User: The target is gamma-butyrobetaine hydroxylase-like N-terminal domain-containing protein: MSPSASERQPDVTDITIERATMELRLEFDDGLSGTIGLTELRLNCPCATCRAARQAGRAPWPTSNSQQTLELTDASLVGAWGLGITWNDGHATGIYPFASLHDWIRLGRPGFTPDSGLGN

The starting antibody Fv, numbered sequentially along each chain, is: VH: QVQLVQSGAEVKKPGSSVKVSCKASGYDFEESSDSWVRQAPGQGLEYLGIIFYINGKTNYNEKFKGRVTITADKSTSTAYMELSSLRSEDTAVYYCARREYRMISDGEDTFVWGQGTMVTVSS VL: DVVMTQSPLSLPVTLGQPASISCRSSQSLVGTDGRIKLYWFQQRPGQSPRRLIYEGSNRDSGVPDRFSGSGSGTDFTLKISRVEAEDVGVYYCMQHLKATWTFGQGTKLEIK

Modelled complex:
Amino acid sequence: MSPSASERQPDVTDITIERATMELRLEFDDGLSGTIGLTELRLNCPCATCRAARQAGRAPWPTSNSQQTLELTDASLVGAWGLGITWNDGHATGIYPFASLHDWIRLGRPGFTPDSGLGN
Amino acid sequence: QVQLVQSGAEVKKPGSSVKVSCKASGYDFEESSDSWVRQAPGQGLEYLGIIFYINGKTNYNEKFKGRVTITADKSTSTAYMELSSLRSEDTAVYYCARREYRMISDGEDTFVWGQGTMVTVSS
Amino acid sequence: DVVMTQSPLSLPVTLGQPASISCRSSQSLVGTDGRIKLYWFQQRPGQSPRRLIYEGSNRDSGVPDRFSGSGSGTDFTLKISRVEAEDVGVYYCMQHLKATWTFGQGTKLEIK
């Protein structure tokens, strides 16, 4: 067996979004489980617009358009590899790879600070 | 509320196979997982395996690996458990159990069991 | 392999009195998320099991508040503050630290 086969990425087995606590909870088949705050997800959205904002030193949220409280309005699976989220500020372009979410939970941070960008 | 309805009782001969079905009503199949558990007469609960609908992956109790297969048909909201090479000690009530949630659940899930399917293995 | 051990296996109780069931695991049931992967189920005579307690101490929907779960790491307790006739049945602890589940042997609660 080649060494690379033993390094297979864990698969997600459970996704729960708790709006009352503003958390995303994940479980993976390697036994890792944890939570990520919804605000942290929004601020670290991996889409091109949000990456560009962070690289320019700007927060991707709030936008100029007046949202007082961030809300998740919808979430959906993107294939077997990612989680798409729609926010009440109209932002819906972020797809979060499960591999990245696994790293986030394992490391306790998005793999970058807001000014460094996830996976620059 | 979700309800799980299992297929009817079966009488089987040693060496044969049985396939038990578990039909869910009223909910999106993809946001759940189904587990299979059995209970021999007068005995405790014994886990067989699970299927996760988010990715279609299964995990089986090592004791039953090679004999148990868990599958699902999303179009009919039905899970199946097949146990092969039956022996008299496989006589038991077989349960499906569903952990059901919406992805946006506000922190609570439900855990629902089917009514059970008696499988009798005798010559 | 997580081994789950319940005691007592048989628990006769006088109606209206408290009951206590112990469950011990061979290893810690605290997951990497800090949550306790220990669950309690009730099986009434002739019925399918139902979940009573999830993640160590949380009551499932519709479970009376006379049921409580407690414990840490490897030692867990289910308590019924005042046993009622409908509480007759077998109680199981279960671990879900990994995808594979393991049940305790069960505790049969009966009214004296």

Model: Every structure and outcome here is a computed prediction, with no laboratory measurement behind it.

User: How's binding affected by light-chain Asp33→Leu?

Model: Negatively, by prediction. Asp33 hydrogen-bonds to target Ser33 through both backbone and side chain, while the leucine variant cannot be placed reliably. Losing the polar side chain is a plausible cause. The start remains the running best.

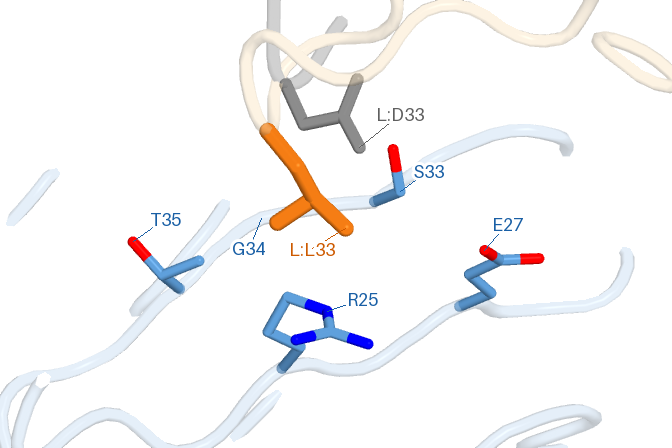
Light-chain Asp33→Leu near target Arg25, Ser33 and Gly34, with the old side chain gray, the new one orange and target residues blue. Only one of the repeated predictions is pictured each time, with dashes for its possible hydrogen bonds; only those that persist from model to model count as bonds in the text.

User: Is the heavy-chain Phe52→Leu variant a stronger binder?

Model: No, it's predicted to be weaker, so phenylalanine stays. In CDR-H2, Phe52 rests against target Thr13. The leucine variant has no dependable structure, so a need for the ring's broad surface is only an inference.

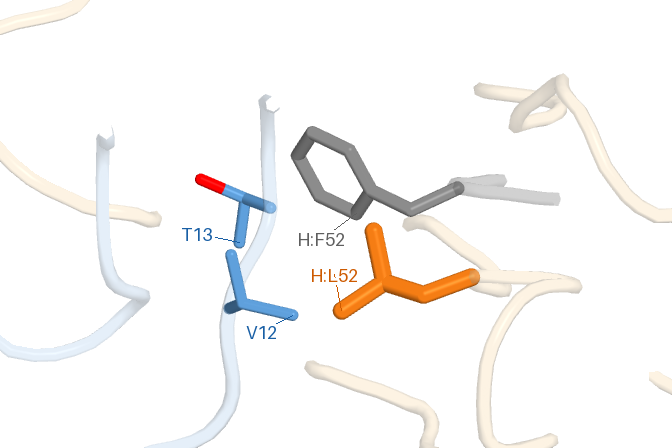
Heavy-chain Phe52→Leu beside target Val12 and Thr13.

User: In which direction does light-chain Arg35→Asn push binding?

Model: Downward, in the prediction, so it is dropped. Arg35 in CDR-L1 lies against target Arg25 despite their shared positive charge. The long side chain may contribute more than the repulsion costs, though the variant's placement is too uncertain to tell.

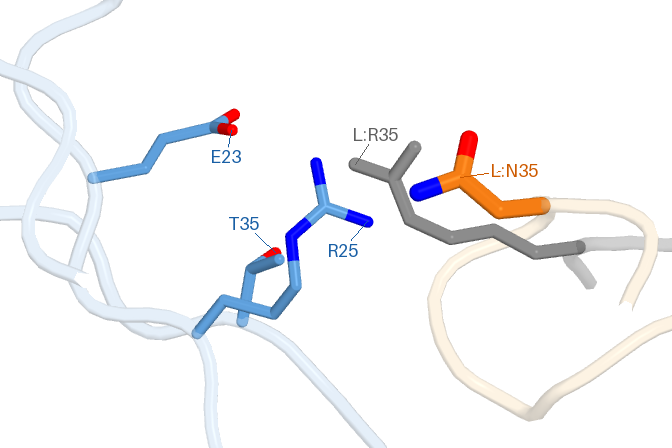
Light-chain Arg35→Asn with target Glu23, Arg25 and Thr35.

User: How's binding affected by heavy-chain Met103→Ile?

Model: Positively, as modelled, making this the running best. This CDR-H3 position keeps its backbone hydrogen bond to target Ile17 and its packing on Ile17 and Leu77, while trading target Ile15 and Ala75 for Ser76 and Leu83. A branched, less flexible side chain may suit this largely hydrophobic patch.

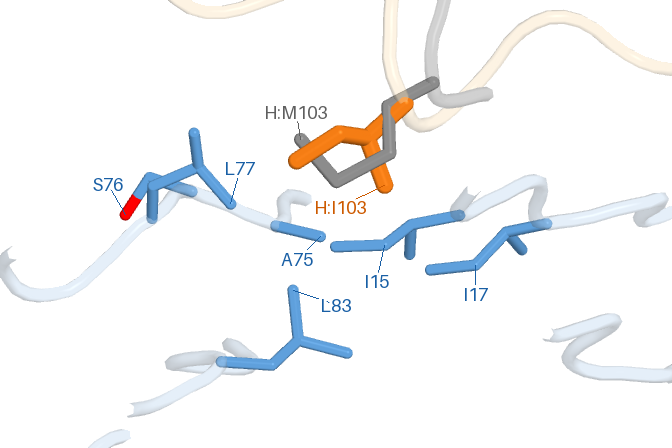
Heavy-chain Met103→Ile among target Ile15, Ile17, Leu77 and Leu83.

User: Does light-chain Thr32→Gly make a stronger binder?

Model: Yes, stronger by prediction, and the change is carried forward. Glycine gives up threonine's side-chain hydrogen bonds to target Ser33 and keeps only the backbone one. The contacts don't explain the gain, though glycine might let CDR-L1 settle more comfortably.

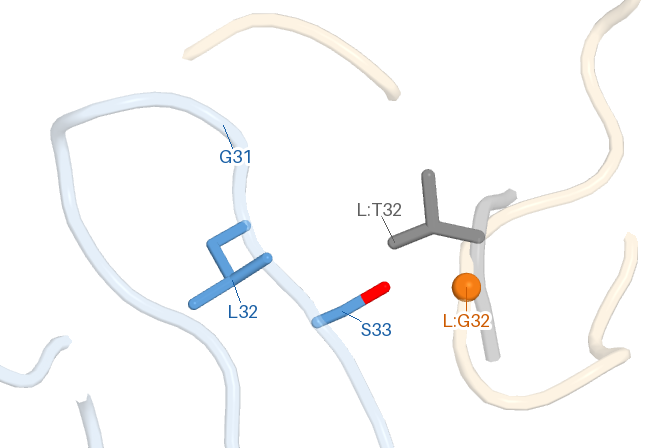
Light-chain Thr32→Gly beside target Gly31, Leu32 and Ser33.

User: Which way does heavy-chain Phe52→Tyr push binding?

Model: Nowhere much; predicted binding stays put, and the running best keeps phenylalanine. Either ring meets target Thr13, so the hydroxyl seems to add little. Heavy-chain Tyr101 loses its contacts with target Asp14 and Ile15 without an evident net cost.

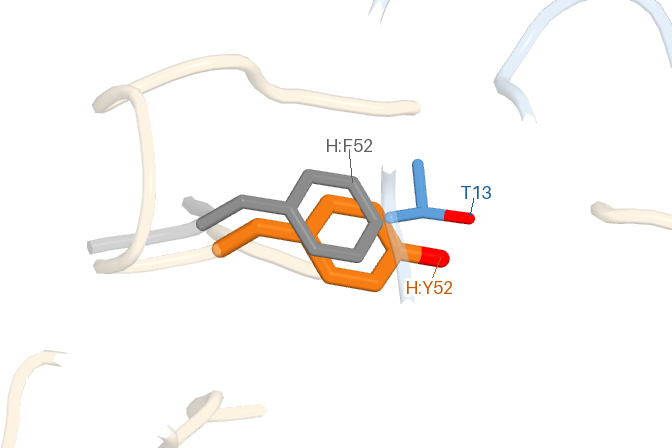
Heavy-chain Phe52→Tyr next to target Thr13.

User: How's binding affected by heavy-chain Phe52→Val?

Model: Very negatively, in the model, so it is discarded. Valine still touches target Thr13, but heavy-chain Tyr101 loses its hydrogen bond to target Ile15, and heavy-chain Asp106 loses its links to target Ile17 and Arg19. Taken with leucine and tyrosine, this suggests that an aromatic ring here helps seat the wider interface.

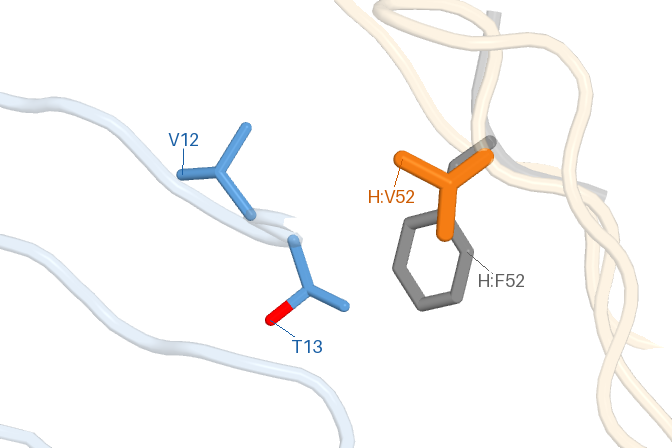
Heavy-chain Phe52→Val beside target Val12 and Thr13.

User: Is the heavy-chain Tyr101→Pro variant a stronger binder?

Model: No, it's predicted to be far weaker and isn't kept. Tyr101 in CDR-H3 leans on target Asp14 and hydrogen-bonds to the backbone of target Ile15. No trustworthy arrangement emerges with proline, which cannot donate that bond and may distort the loop.

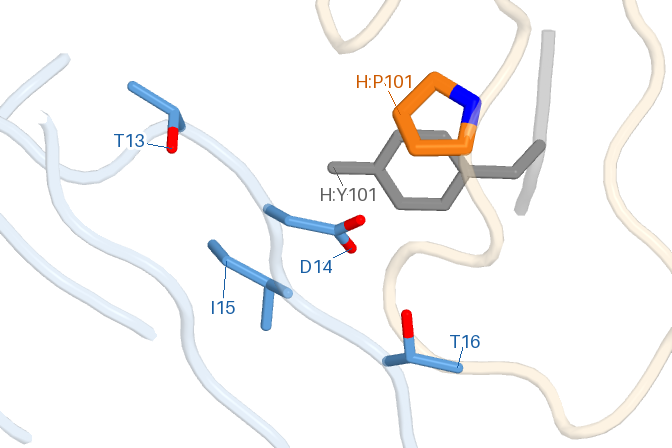
Heavy-chain Tyr101→Pro, laid onto the earlier design's pose, near target Asp14 and Ile15.

User: In which direction does heavy-chain Ile104→Asp push binding?

Model: Downward, as computed, so isoleucine stays. It nestles among target Ile17, Arg19, Leu72, Asp74 and Ala75, whereas aspartate makes only a backbone hydrogen bond to Arg19. Heavy-chain Asp106 also loses its salt bridge to that arginine. The site appears to favor hydrophobic bulk despite the nearby positive charge.

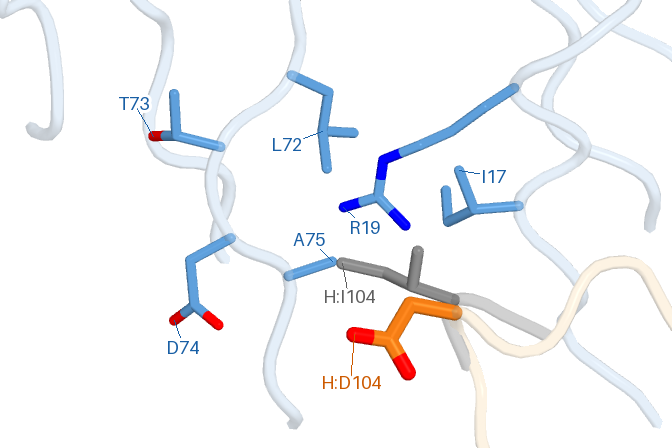
Heavy-chain Ile104→Asp among target Ile17, Arg19, Leu72 and Asp74.

User: What does heavy-chain Tyr101→Lys do to binding?

Model: It improves predicted binding, so this step gives a new running best. Lysine preserves the hydrogen bond to the target's Ile15 backbone, forms a salt bridge with target Asp14 and hydrogen-bonds to target Thr16. These additions probably outweigh the lost salt bridge between heavy-chain Asp106 and target Arg19.

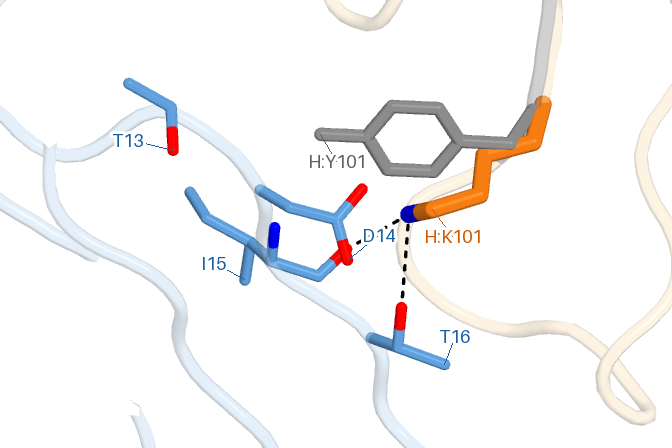
Heavy-chain Tyr101→Lys with target Asp14, Ile15 and Thr16.

User: Is the heavy-chain Glu31→Trp variant a stronger binder?

Model: Yes, it's modelled as stronger and becomes the running best. Glu31 in CDR-H1 puts a negative charge near target Asp14. Tryptophan removes it and covers target Ile15, Ser76 and Leu77, while heavy-chain Ile103 lets go of target Ser76, Leu77 and Leu83. Both charge relief and new packing may contribute.

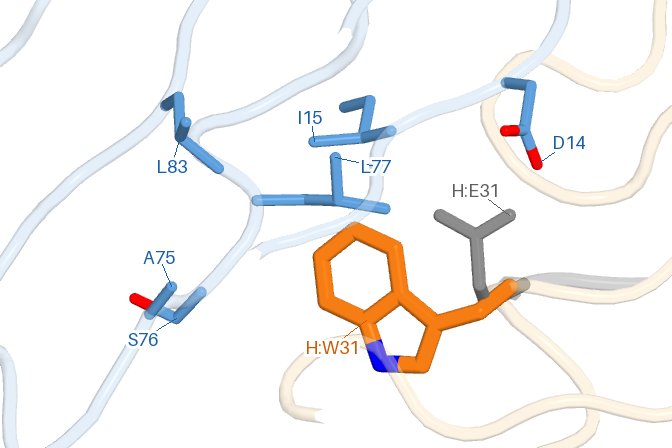
Heavy-chain Glu31→Trp near target Asp14, Ile15, Ser76 and Leu77.

User: Where does heavy-chain Ser105→Asp move binding?

Model: Predicted binding stays about level, so serine is retained. Both residues pair backbone to backbone with target Ile17, which probably explains why this side-chain swap matters little.

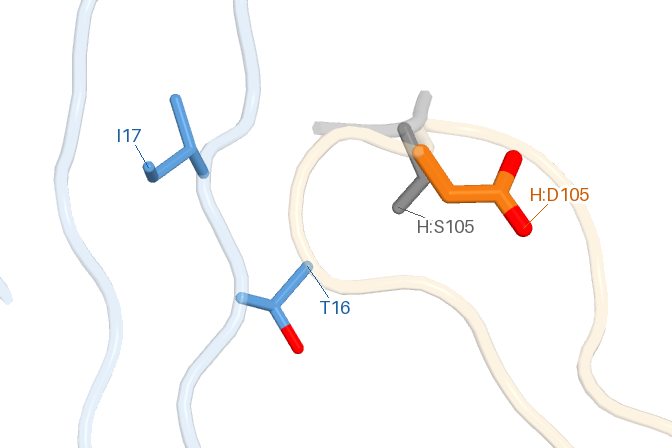
Heavy-chain Ser105→Asp beside target Thr16 and Ile17.

User: How's binding affected by light-chain Asp33→Asn?

Model: Negatively, by prediction, so aspartate stays. In the running best, it forms a salt bridge with target Arg25, despite lying near target Glu27. Asparagine still touches target Ser33 and Gly34 but loses that bridge and part of the hydrogen bonding to Ser33. As with leucine, the missing carboxylate is the likely cause.

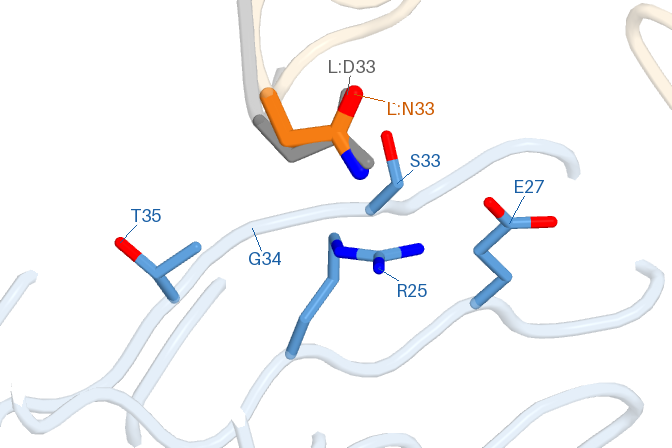
Light-chain Asp33→Asn with target Arg25, Glu27, Ser33 and Gly34.

User: Does heavy-chain Ile103→Leu make a stronger binder?

Model: No, it's expected to bind about as well, and isoleucine stays. Leucine keeps the contacts with target Ile15 and Ala75 and the backbone bond to target Ile17, adding packing there. Other contacts shift, with light-chain Asp33 losing its bridge to target Arg25. Either branched hydrophobic residue seems to fit.

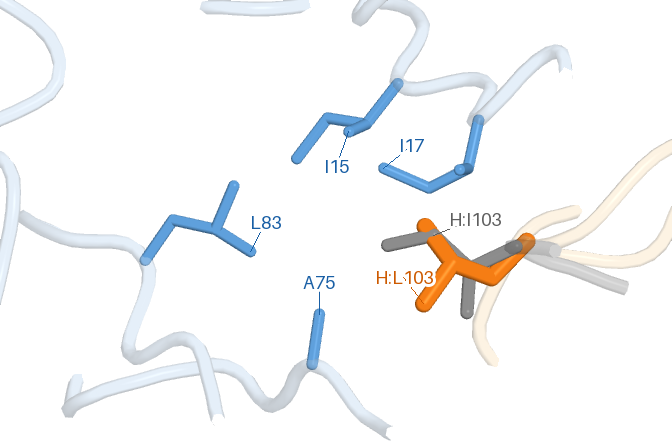
Heavy-chain Ile103→Leu among target Ile15, Ile17 and Ala75.

User: Which design comes out best overall?

Model: The one carrying heavy-chain Glu31→Trp + Tyr101→Lys + Met103→Ile and light-chain Thr32→Gly, which is predicted to bind far better than the start.

Its sequence is: VH: QVQLVQSGAEVKKPGSSVKVSCKASGYDFEWSSDSWVRQAPGQGLEYLGIIFYINGKTNYNEKFKGRVTITADKSTSTAYMELSSLRSEDTAVYYCARREKRIISDGEDTFVWGQGTMVTVSS VL: DVVMTQSPLSLPVTLGQPASISCRSSQSLVGGDGRIKLYWFQQRPGQSPRRLIYEGSNRDSGVPDRFSGSGSGTDFTLKISRVEAEDVGVYYCMQHLKATWTFGQGTKLEIK

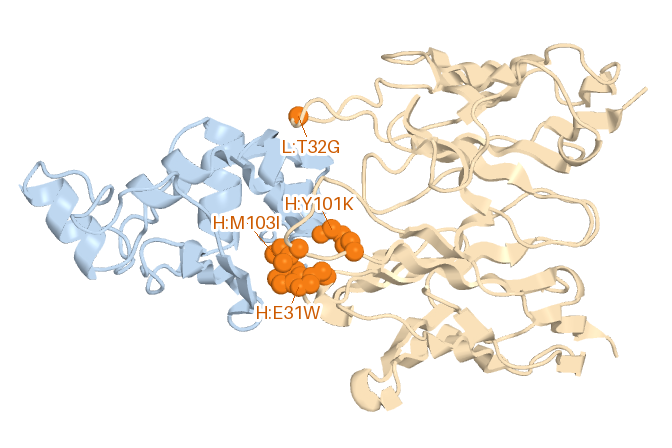
The whole final complex, with the target pale blue, the binder pale orange and side chains that differ from the start as orange spheres.

User: What does this target want from a binder?

Model: The predictions favor a heavy chain that pairs its backbone with target Ile17 through positions 103 and 105, with branched hydrophobic side chains at 103 and 104. They also favor heavy-chain tryptophan at 31 over target Ile15 and Leu77, an aromatic ring at 52 against target Thr13, and lysine at 101 facing target Asp14.

On the light chain, they favor glycine at 32, aspartate at 33 beside target Arg25 and Ser33, and arginine at 35, which bridges to target Glu18 in the final model. Salt bridges from heavy-chain Lys57 and Arg99 and light-chain Lys37 reach target Asp11, Asp14 and Glu27 respectively, though no step tests them.

The predictions argue against acidic residues at heavy-chain 31 and 104, leucine or valine at heavy-chain 52, proline at heavy-chain 101, and the neutral replacements tried at light-chain 33 and 35.